Engineer: What surface does this minibinder cover on its target, a bacterial head-tail connector protein?

Target sequence: MEFQVVKGARTEGAAIITLEQAKANSKIDYDYEDALLQMYVDAIVDEFEGYTGSVILEREVSLYGSQWPTAKLVTGISPVQHISAVKYMDVDGVEQTLPTANYTVLKYDSGNGPKIVFNGELPEVEDDNDEAIEIQLVAGYATADMPSDIKKAALLSFSAVETFREDMPIKYNRTIYAVLQPYKKY

Starting binder: SETFVERVMRAAAPYLREYLEAALAADDDDDEEAARRRHIIEVRRRDMKRRLGFDGDTDADYLEFLRRQ

Co-folded model of the target and the binder:
């Protein structure tokens, strides 16, 4: 029994680094190519999320299912800041909120994300609804809480890509991926 | 064997595709903006040739290449 993952839009303003920060670090003092440079900043985020398999820029994520899990539900989302709510459609098709006493979140810092255990008597849910249960969570890092080593890796990456007319030293390639390794989802 | 820079350039392809499509659809009433768009497109075309092996000659070839990345 598998829950379907739906990732929302990235939180407005979420960033590893801003274009202004990237330009300042690389000592770029002109704006003629800002559209190009912004593409690099955006691509670096996408590459970091692709390499790690993790959600780095904060966003809402919903997990949908048709029945309450009988075992631990592995979210597969890392990192998770918190569960916002668990909603369900009751037998009359009315949206309800599951009390927090009916579930426990385990191992927020697990490499494959937290697990959710459902406790006690669980309410019946609407029949024939693939989305009868919705688990709402917030994933990734808020900009204010972005790990400093991820920010440093992004600044190094931007500098390398912006000045890449020369091949980047092999040492820096390995450094970028080594910094990202702890954030890699398993 | 693909380098980090090459991976980032490949990740940038969707953004560049959108930029090129917008530039091709843009009105032509701002010469300075048109020149800036052409500069950005040409810089990235040279990068695509050098780093990712793009060998086409037209904007249509370039758009098709970007879609495949």
């Amino acid at each position: 029994m598998e829950f379907q993952v739906v990732k929302g839009a990235r939180t407005e303003g979420a960033a590893i680094i801003t274009l202004e920060q990237a330009k300042a670090n690389s000592k770029i003092d002109y704006d003629y190519e800002d559209a190009l440079l912004q593409m690099y900043v955006d691509a670096i985020v996408d590459e970091f999320e692709g390499y790690t398999g993790s959600v780095i820029l904060e966003r809402e994520v919903s997990l949908y299912g048709s029945q309450w899990p009988t075992a631990k539900l592995v979210t597969g989302i890392s990192p998770v800041q918190h569960i916002s709510a668990v909603k369900y459609m009751d037998v009359d098709g009315v949206e309800q909120t599951l009390p927090t006493a009916n579930y426990t979140v385990l191992k927020y810092d697990s490499g494959n994300g937290p697990k959710i255990v459902f406790n006690g008597e669980l309410p019946e849910v609407e029949d024939d609804n693939d989305e009868a249960i919705e688990i709402q969570l917030v994933a990734g890092y808020a900009t204010a809480d972005m790990p400093s080593d991820i920010k440093k890796a992004a600044l190094l990456s931007f500098s390398a890509v912006e000045t890449f007319r020369e091949d980047m030293p092999i040492k820096y390639n390995r450094t970028i991926y080594a910094v990202l390794q702890p954030y890699k989802k398993y | 064997s693909e380098t980090f820079v090459e991976r980032v350039m490949r990740a940038a392809a969707p953004y560049l595709r959108e930029y090129l499509e917008a530039a091709l659809a843009a009105d032509d009433d701002d010469d300075e903006e048109a020149a800036r768009r052409r500069h950005i497109i040409e810089v990235r075309r040279r990068d695509m040739k050098r780093r990712l092996g793009f060998d086409g000659d037209t904007d249509a070839d370039y758009l098709e290449f970007l879609r495949r990345q």

Analyst: A mostly helical one, where the target's Leu36, Met39, Tyr40, Val161 and Phe164 form a hydrophobic patch edged by acidic Glu33, Asp46 and Glu47. Two helices of the 69-residue binder lie across it. All structures and effects here are computed, and none is confirmed by experiment.

Engineer: Taking the starting binder as the parent sequence, what does Val5Trp do? Val5, in helix 1, touches target Val161.

Analyst: It is expected to reduce affinity sharply. No reliable binding mode emerges, perhaps because tryptophan is too bulky for valine's place.

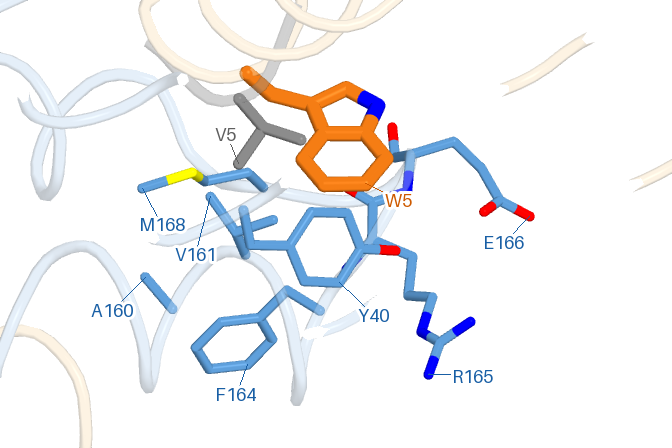
Val5Trp near target Val161 and Phe164, with the old side chain gray, the new one orange and target residues blue. Each close-up shows one of several predicted models, with close polar atoms joined by dashes; the discussion ignores those that don't recur across predictions.

Engineer: And Arg44Phe in helix 2? The arginine lies against target Leu36 and hydrogen-bonds to target Tyr40.

Analyst: This is expected to enhance affinity greatly, and the variant becomes the parent sequence. Phe44 meets target Leu36, Met39 and Tyr40, while binder Val5 gains target Ala160. Removing a charge from this hydrophobic patch probably outweighs the lost hydrogen bond.

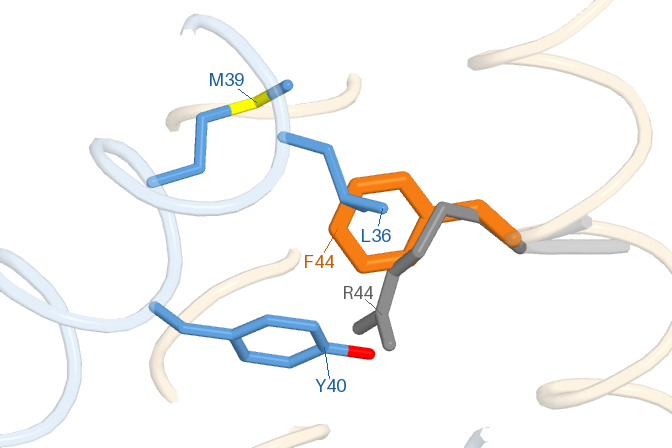
Arg44Phe with target Leu36, Met39 and Tyr40.

Engineer: What about Tyr19Glu/Arg36Lys/Arg50Gly? Tyr19 touches target Ala35 and Met39, Arg36 holds target Tyr32, and Arg50 forms a salt bridge with target Asp167.

Analyst: A large reduction in affinity is expected. The binder has no dependable placement, and the three effects cannot be separated.

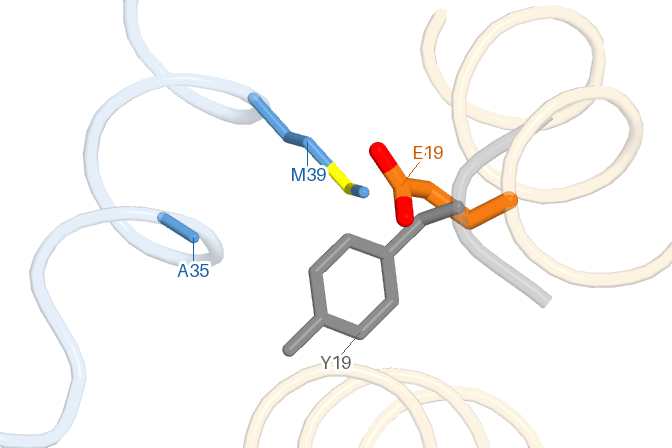
Tyr19Glu with target Ala35 and Met39.

Engineer: Asp27Gly changes a loop residue with no steady target contact. What follows?

Analyst: Predicted affinity is about the same, so Asp27 stays. Glycine also makes no steady contact, which may explain why, though a few contacts shift elsewhere.

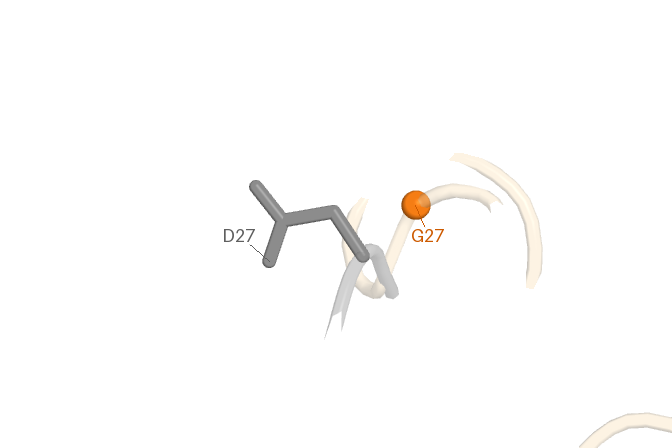
Asp27Gly, with no target residue close enough to draw.

Engineer: How does Phe4Trp/Met9Ile/Arg36Leu fare? Phe4 sits against target Phe48, Ser157, Ile176 and Tyr177, Met9 against target Tyr40 and Phe164, and Arg36 against target Tyr32.

Analyst: It is expected to reduce affinity. Trp4 reaches more of the target, but Ile9 loses target Tyr40, Leu36 lacks the backbone hydrogen bond to target Tyr32, and binder Arg50 loses its salt bridge. Those losses may outweigh the added packing, though no single substitution can be blamed.

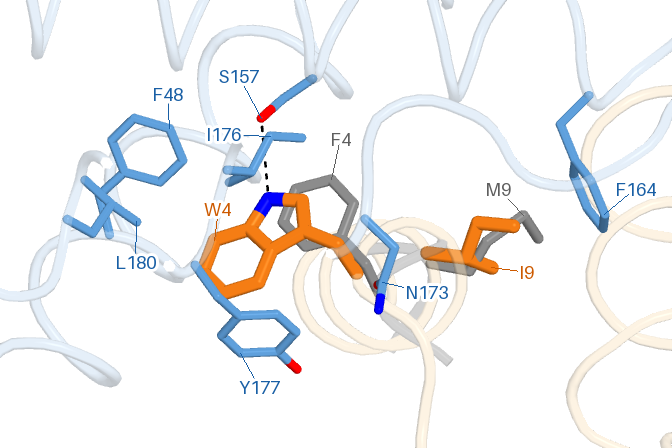
Phe4Trp/Met9Ile near target Phe48, Phe164 and Tyr177.

Engineer: What of Tyr19Leu, replacing the helix 1 ring that rests on target Ala35 and Met39?

Analyst: Expected affinity falls steeply, with no convincing complex. Hydrophobic character alone seems insufficient here.

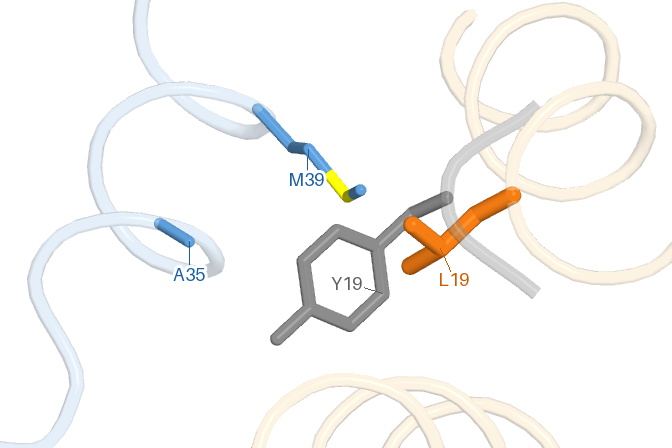
Tyr19Leu beside target Ala35 and Met39.

Engineer: And Ala12Glu/Glu32Asn/Phe44Trp? Ala12 grazes target Met39 and Ala43, Glu32 grazes target Tyr32, and Phe44 covers target Leu36, Met39 and Tyr40.

Analyst: Together they are expected to reduce affinity greatly, leaving the binder's position uncertain. New charge or extra bulk over the hydrophobic patch could be responsible.

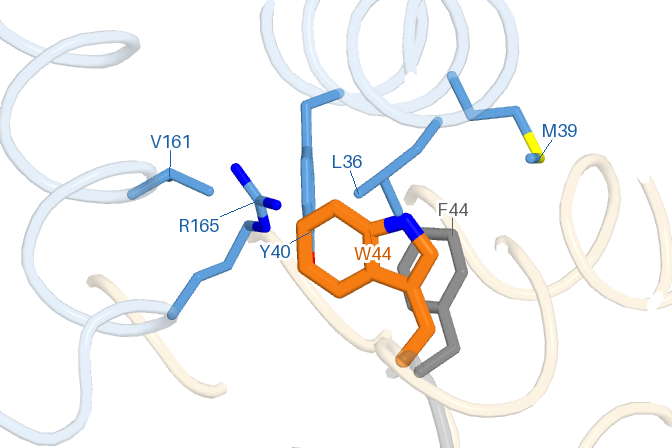
Phe44Trp, laid onto the earlier pose, near target Leu36, Met39 and Tyr40.

Engineer: What does Ala12Tyr make of that light contact with target Met39 and Ala43?

Analyst: Expected affinity hardly moves, and alanine stays. The ring settles on target Met39, Tyr40 and Ala43, but binder Val5 and Val8 lose contacts, so gains and losses may cancel.

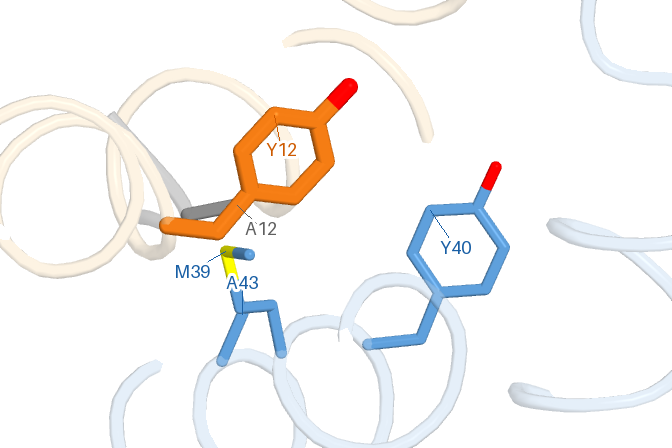
Ala12Tyr with target Met39, Tyr40 and Ala43.

Engineer: And Tyr19Ile, at the contact with target Ala35 and Met39?

Analyst: It is expected to reduce affinity severely. As with leucine, no trustworthy arrangement appears, suggesting that this site needs tyrosine's flat ring, reach or hydroxyl.

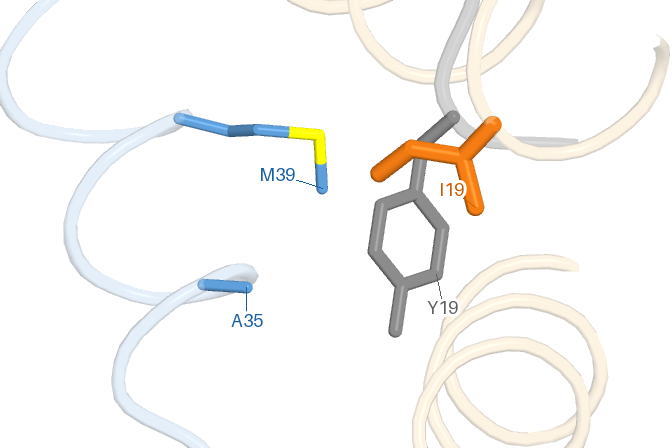
Tyr19Ile beside target Ala35 and Met39.

Engineer: Leu16, in helix 1, also leans on target Met39. What happens with Leu16Met?

Analyst: The substitution is expected to enhance affinity and joins the parent sequence. Met16 touches the same residue, so the contacts do not explain the gain. Its flexible, unbranched chain may simply fit better.

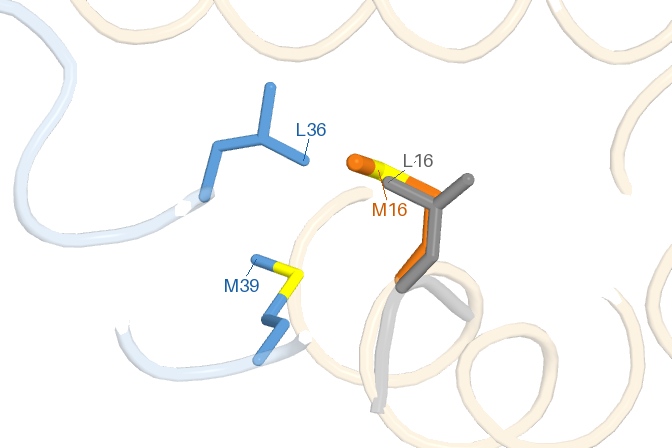
Leu16Met with target Leu36 and Met39.

Engineer: What about Phe4Leu/Phe44Ala/Arg51Ala? Phe4 now touches target Glu47, Phe48, Ser157, Asn173, Ile176 and Tyr177, and Phe44 touches target Leu36 and Tyr40. Arg51 bonds to the backbone of target Phe164 and pairs with target Asp167.

Analyst: Enhanced affinity is expected, and all three enter the parent sequence. Leu4 keeps target Ser157, Asn173 and Tyr177, adding a backbone hydrogen bond to Asn173. Ala44 only brushes target Leu36, and Ala51 rests on target Phe164. Meanwhile, target Tyr40 gains packing from binder Met9 and Met16 and a hydrogen bond from binder Asp47.

Smaller side chains may let the helices settle around Tyr40, though none earns individual credit. The ring at binder position 44 is dispensable in this combination, which suggests that Arg44Phe helps mainly by removing arginine.

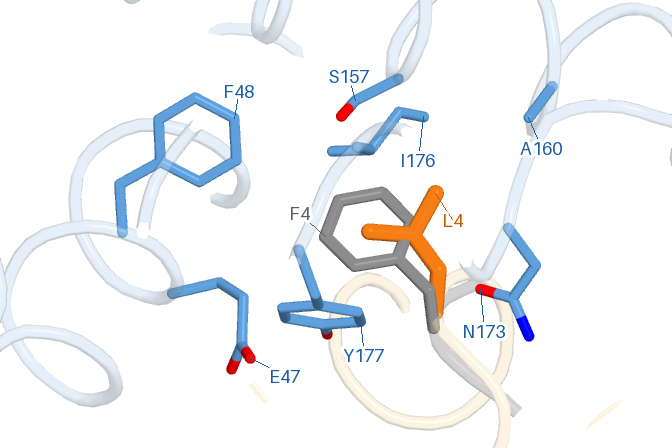
Phe4Leu near target Ser157, Asn173 and Tyr177.

Engineer: With Ala51 of helix 2 on target Phe164, what does Ala51Leu do?

Analyst: It leaves predicted affinity essentially unchanged and is not kept. Leucine also reaches target Arg165, but binder Met9 loses target Phe164, possibly an even trade.

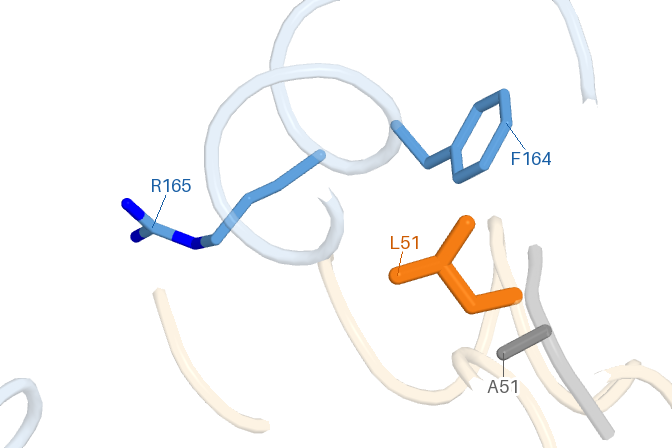
Ala51Leu with target Phe164 and Arg165.

Engineer: And Met16Ser, where methionine spans target Met39 and Tyr40?

Analyst: That is expected to reduce affinity drastically, and no reliable complex forms. Serine is probably too short and polar to cover these side chains.

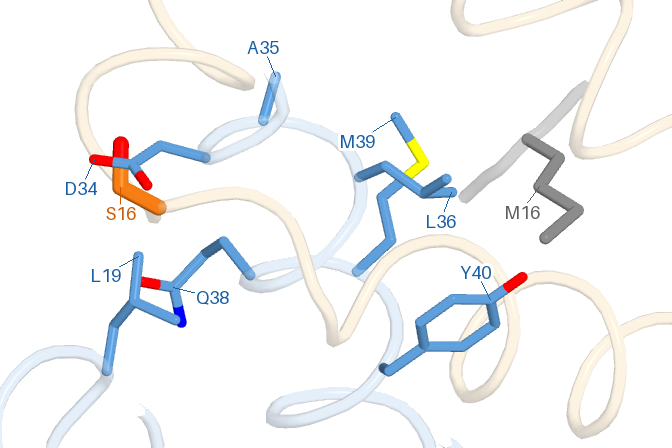
Met16Ser, laid onto the earlier pose, near target Leu36, Met39 and Tyr40.

Engineer: How about Tyr15Asp/His39Tyr/Arg50Asp? Tyr15 lies on target Met39 and Asp42 and hydrogen-bonds to target Asp46. His39 bonds to target Glu33, and Arg50 to target Asp167 and the nearby backbone.

Analyst: Predicted affinity drops a long way. The binder shifts, with Asp15 brushing target Leu156, Tyr39 on target Gln181 and Asp50 paired with target Arg174. The original site's acids plausibly repel the new aspartates, although neither is examined alone.

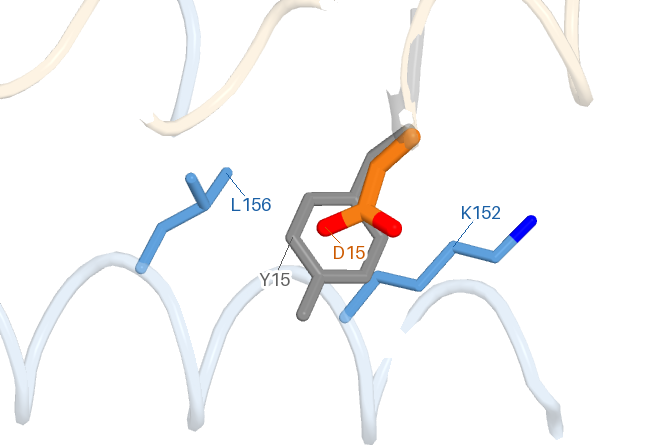
Tyr15Asp near target Lys152 and Leu156, with the old binder laid onto the new pose.

Engineer: Ala12 now touches target Tyr40. What does Ala12Glu do by itself?

Analyst: It is expected to reduce affinity greatly, with no credible placement. Since the larger tyrosine is tolerated in an earlier parent sequence, the likely problem is burying a charge.

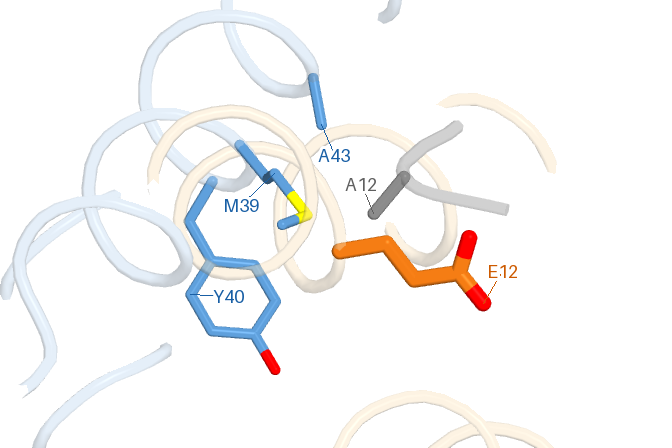
Ala12Glu, laid onto the earlier pose, with target Met39, Tyr40 and Ala43.

Engineer: And Thr3Val/Leu4Ile/Tyr15Ala? Loop residue Thr3 skims target Asn173, Leu4 meets target Ser157, Asn173 and Tyr177, and Tyr15 meets target Met39, Asp42 and Asp46.

Analyst: A major loss of affinity is predicted, and the binding mode is unresolved. Losing tyrosine's packing and hydrogen bond could matter, as could isoleucine's branching near the backbone, but the causes are entangled.

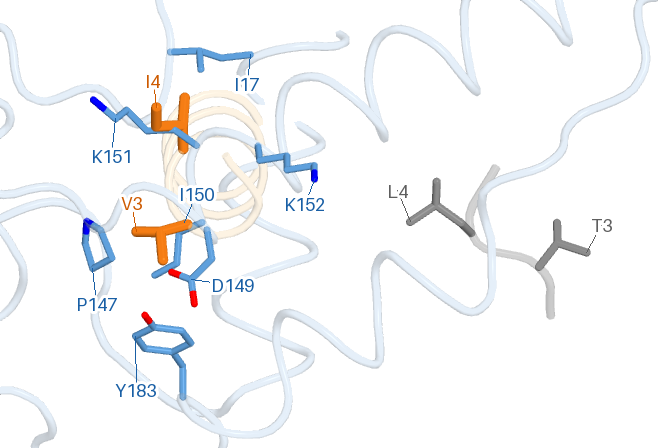
Thr3Val/Leu4Ile, laid onto the earlier pose, with target Ile150, Lys151 and Tyr183.

Engineer: What about Arg36Tyr in helix 2? Arg36 contacts target Tyr32 through packing and a backbone hydrogen bond.

Analyst: No real change in affinity is expected, so arginine stays. Tyr36 lies on target Tyr32 and Ala35 and bonds to the target backbone at Asp34 and Ala35. Binder Leu4 loses its hydrogen bond and binder His39 its packing on target Glu33, perhaps offsetting those gains.

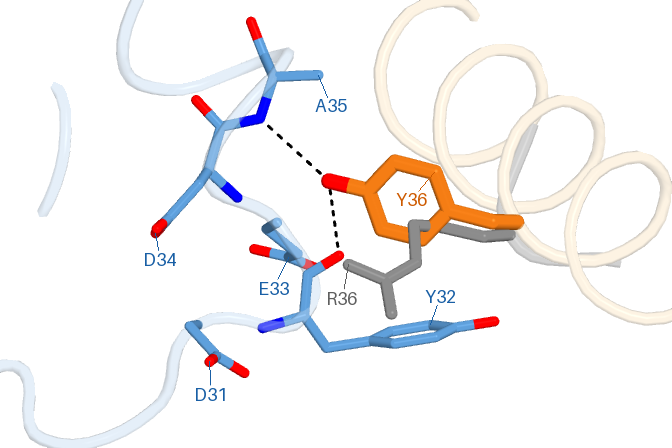
Arg36Tyr near target Tyr32, Asp34 and Ala35.

Engineer: Which design comes out best overall?

Analyst: The one carrying Phe4Leu/Leu16Met/Arg44Ala/Arg51Ala. Its interface is confidently modelled, and the combination is expected to enhance affinity greatly over the start.

Final sequence: SETLVERVMRAAAPYMREYLEAALAADDDDDEEAARRRHIIEVARRDMKRALGFDGDTDADYLEFLRRQ

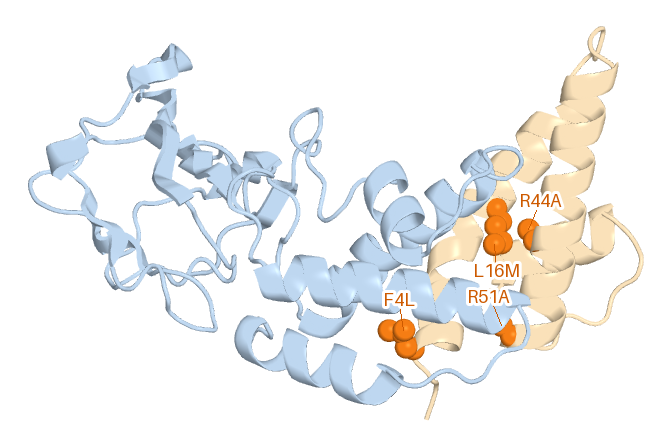
The final complex, with the target pale blue, the binder pale orange and side chains that differ from the start as orange spheres.

Engineer: So what does this target want from a binder?

Analyst: The predictions favor nonpolar cover for target Met39, Tyr40, Val161 and Phe164, supplied by binder Val5, Val8, Met9, Ala12 and Met16, with tyrosine at position 19. They also favor Leu4, Ala44 and Ala51 as a set. Polar partners complete the modelled interface: binder Arg7, Tyr15, His39 and Arg50 meet target Glu47, Asp46, Glu33 and Asp167, respectively, and binder Asp47 engages target Tyr40 and Arg165.

On the binder, they argue against great bulk at position 5, glutamate at 12, arginine at 44, a small polar residue at 16, aliphatic replacements at 19 and, less certainly, acids facing the acidic rim. Extra contacts from larger side chains at 12, 36 or 51 bring no predicted benefit.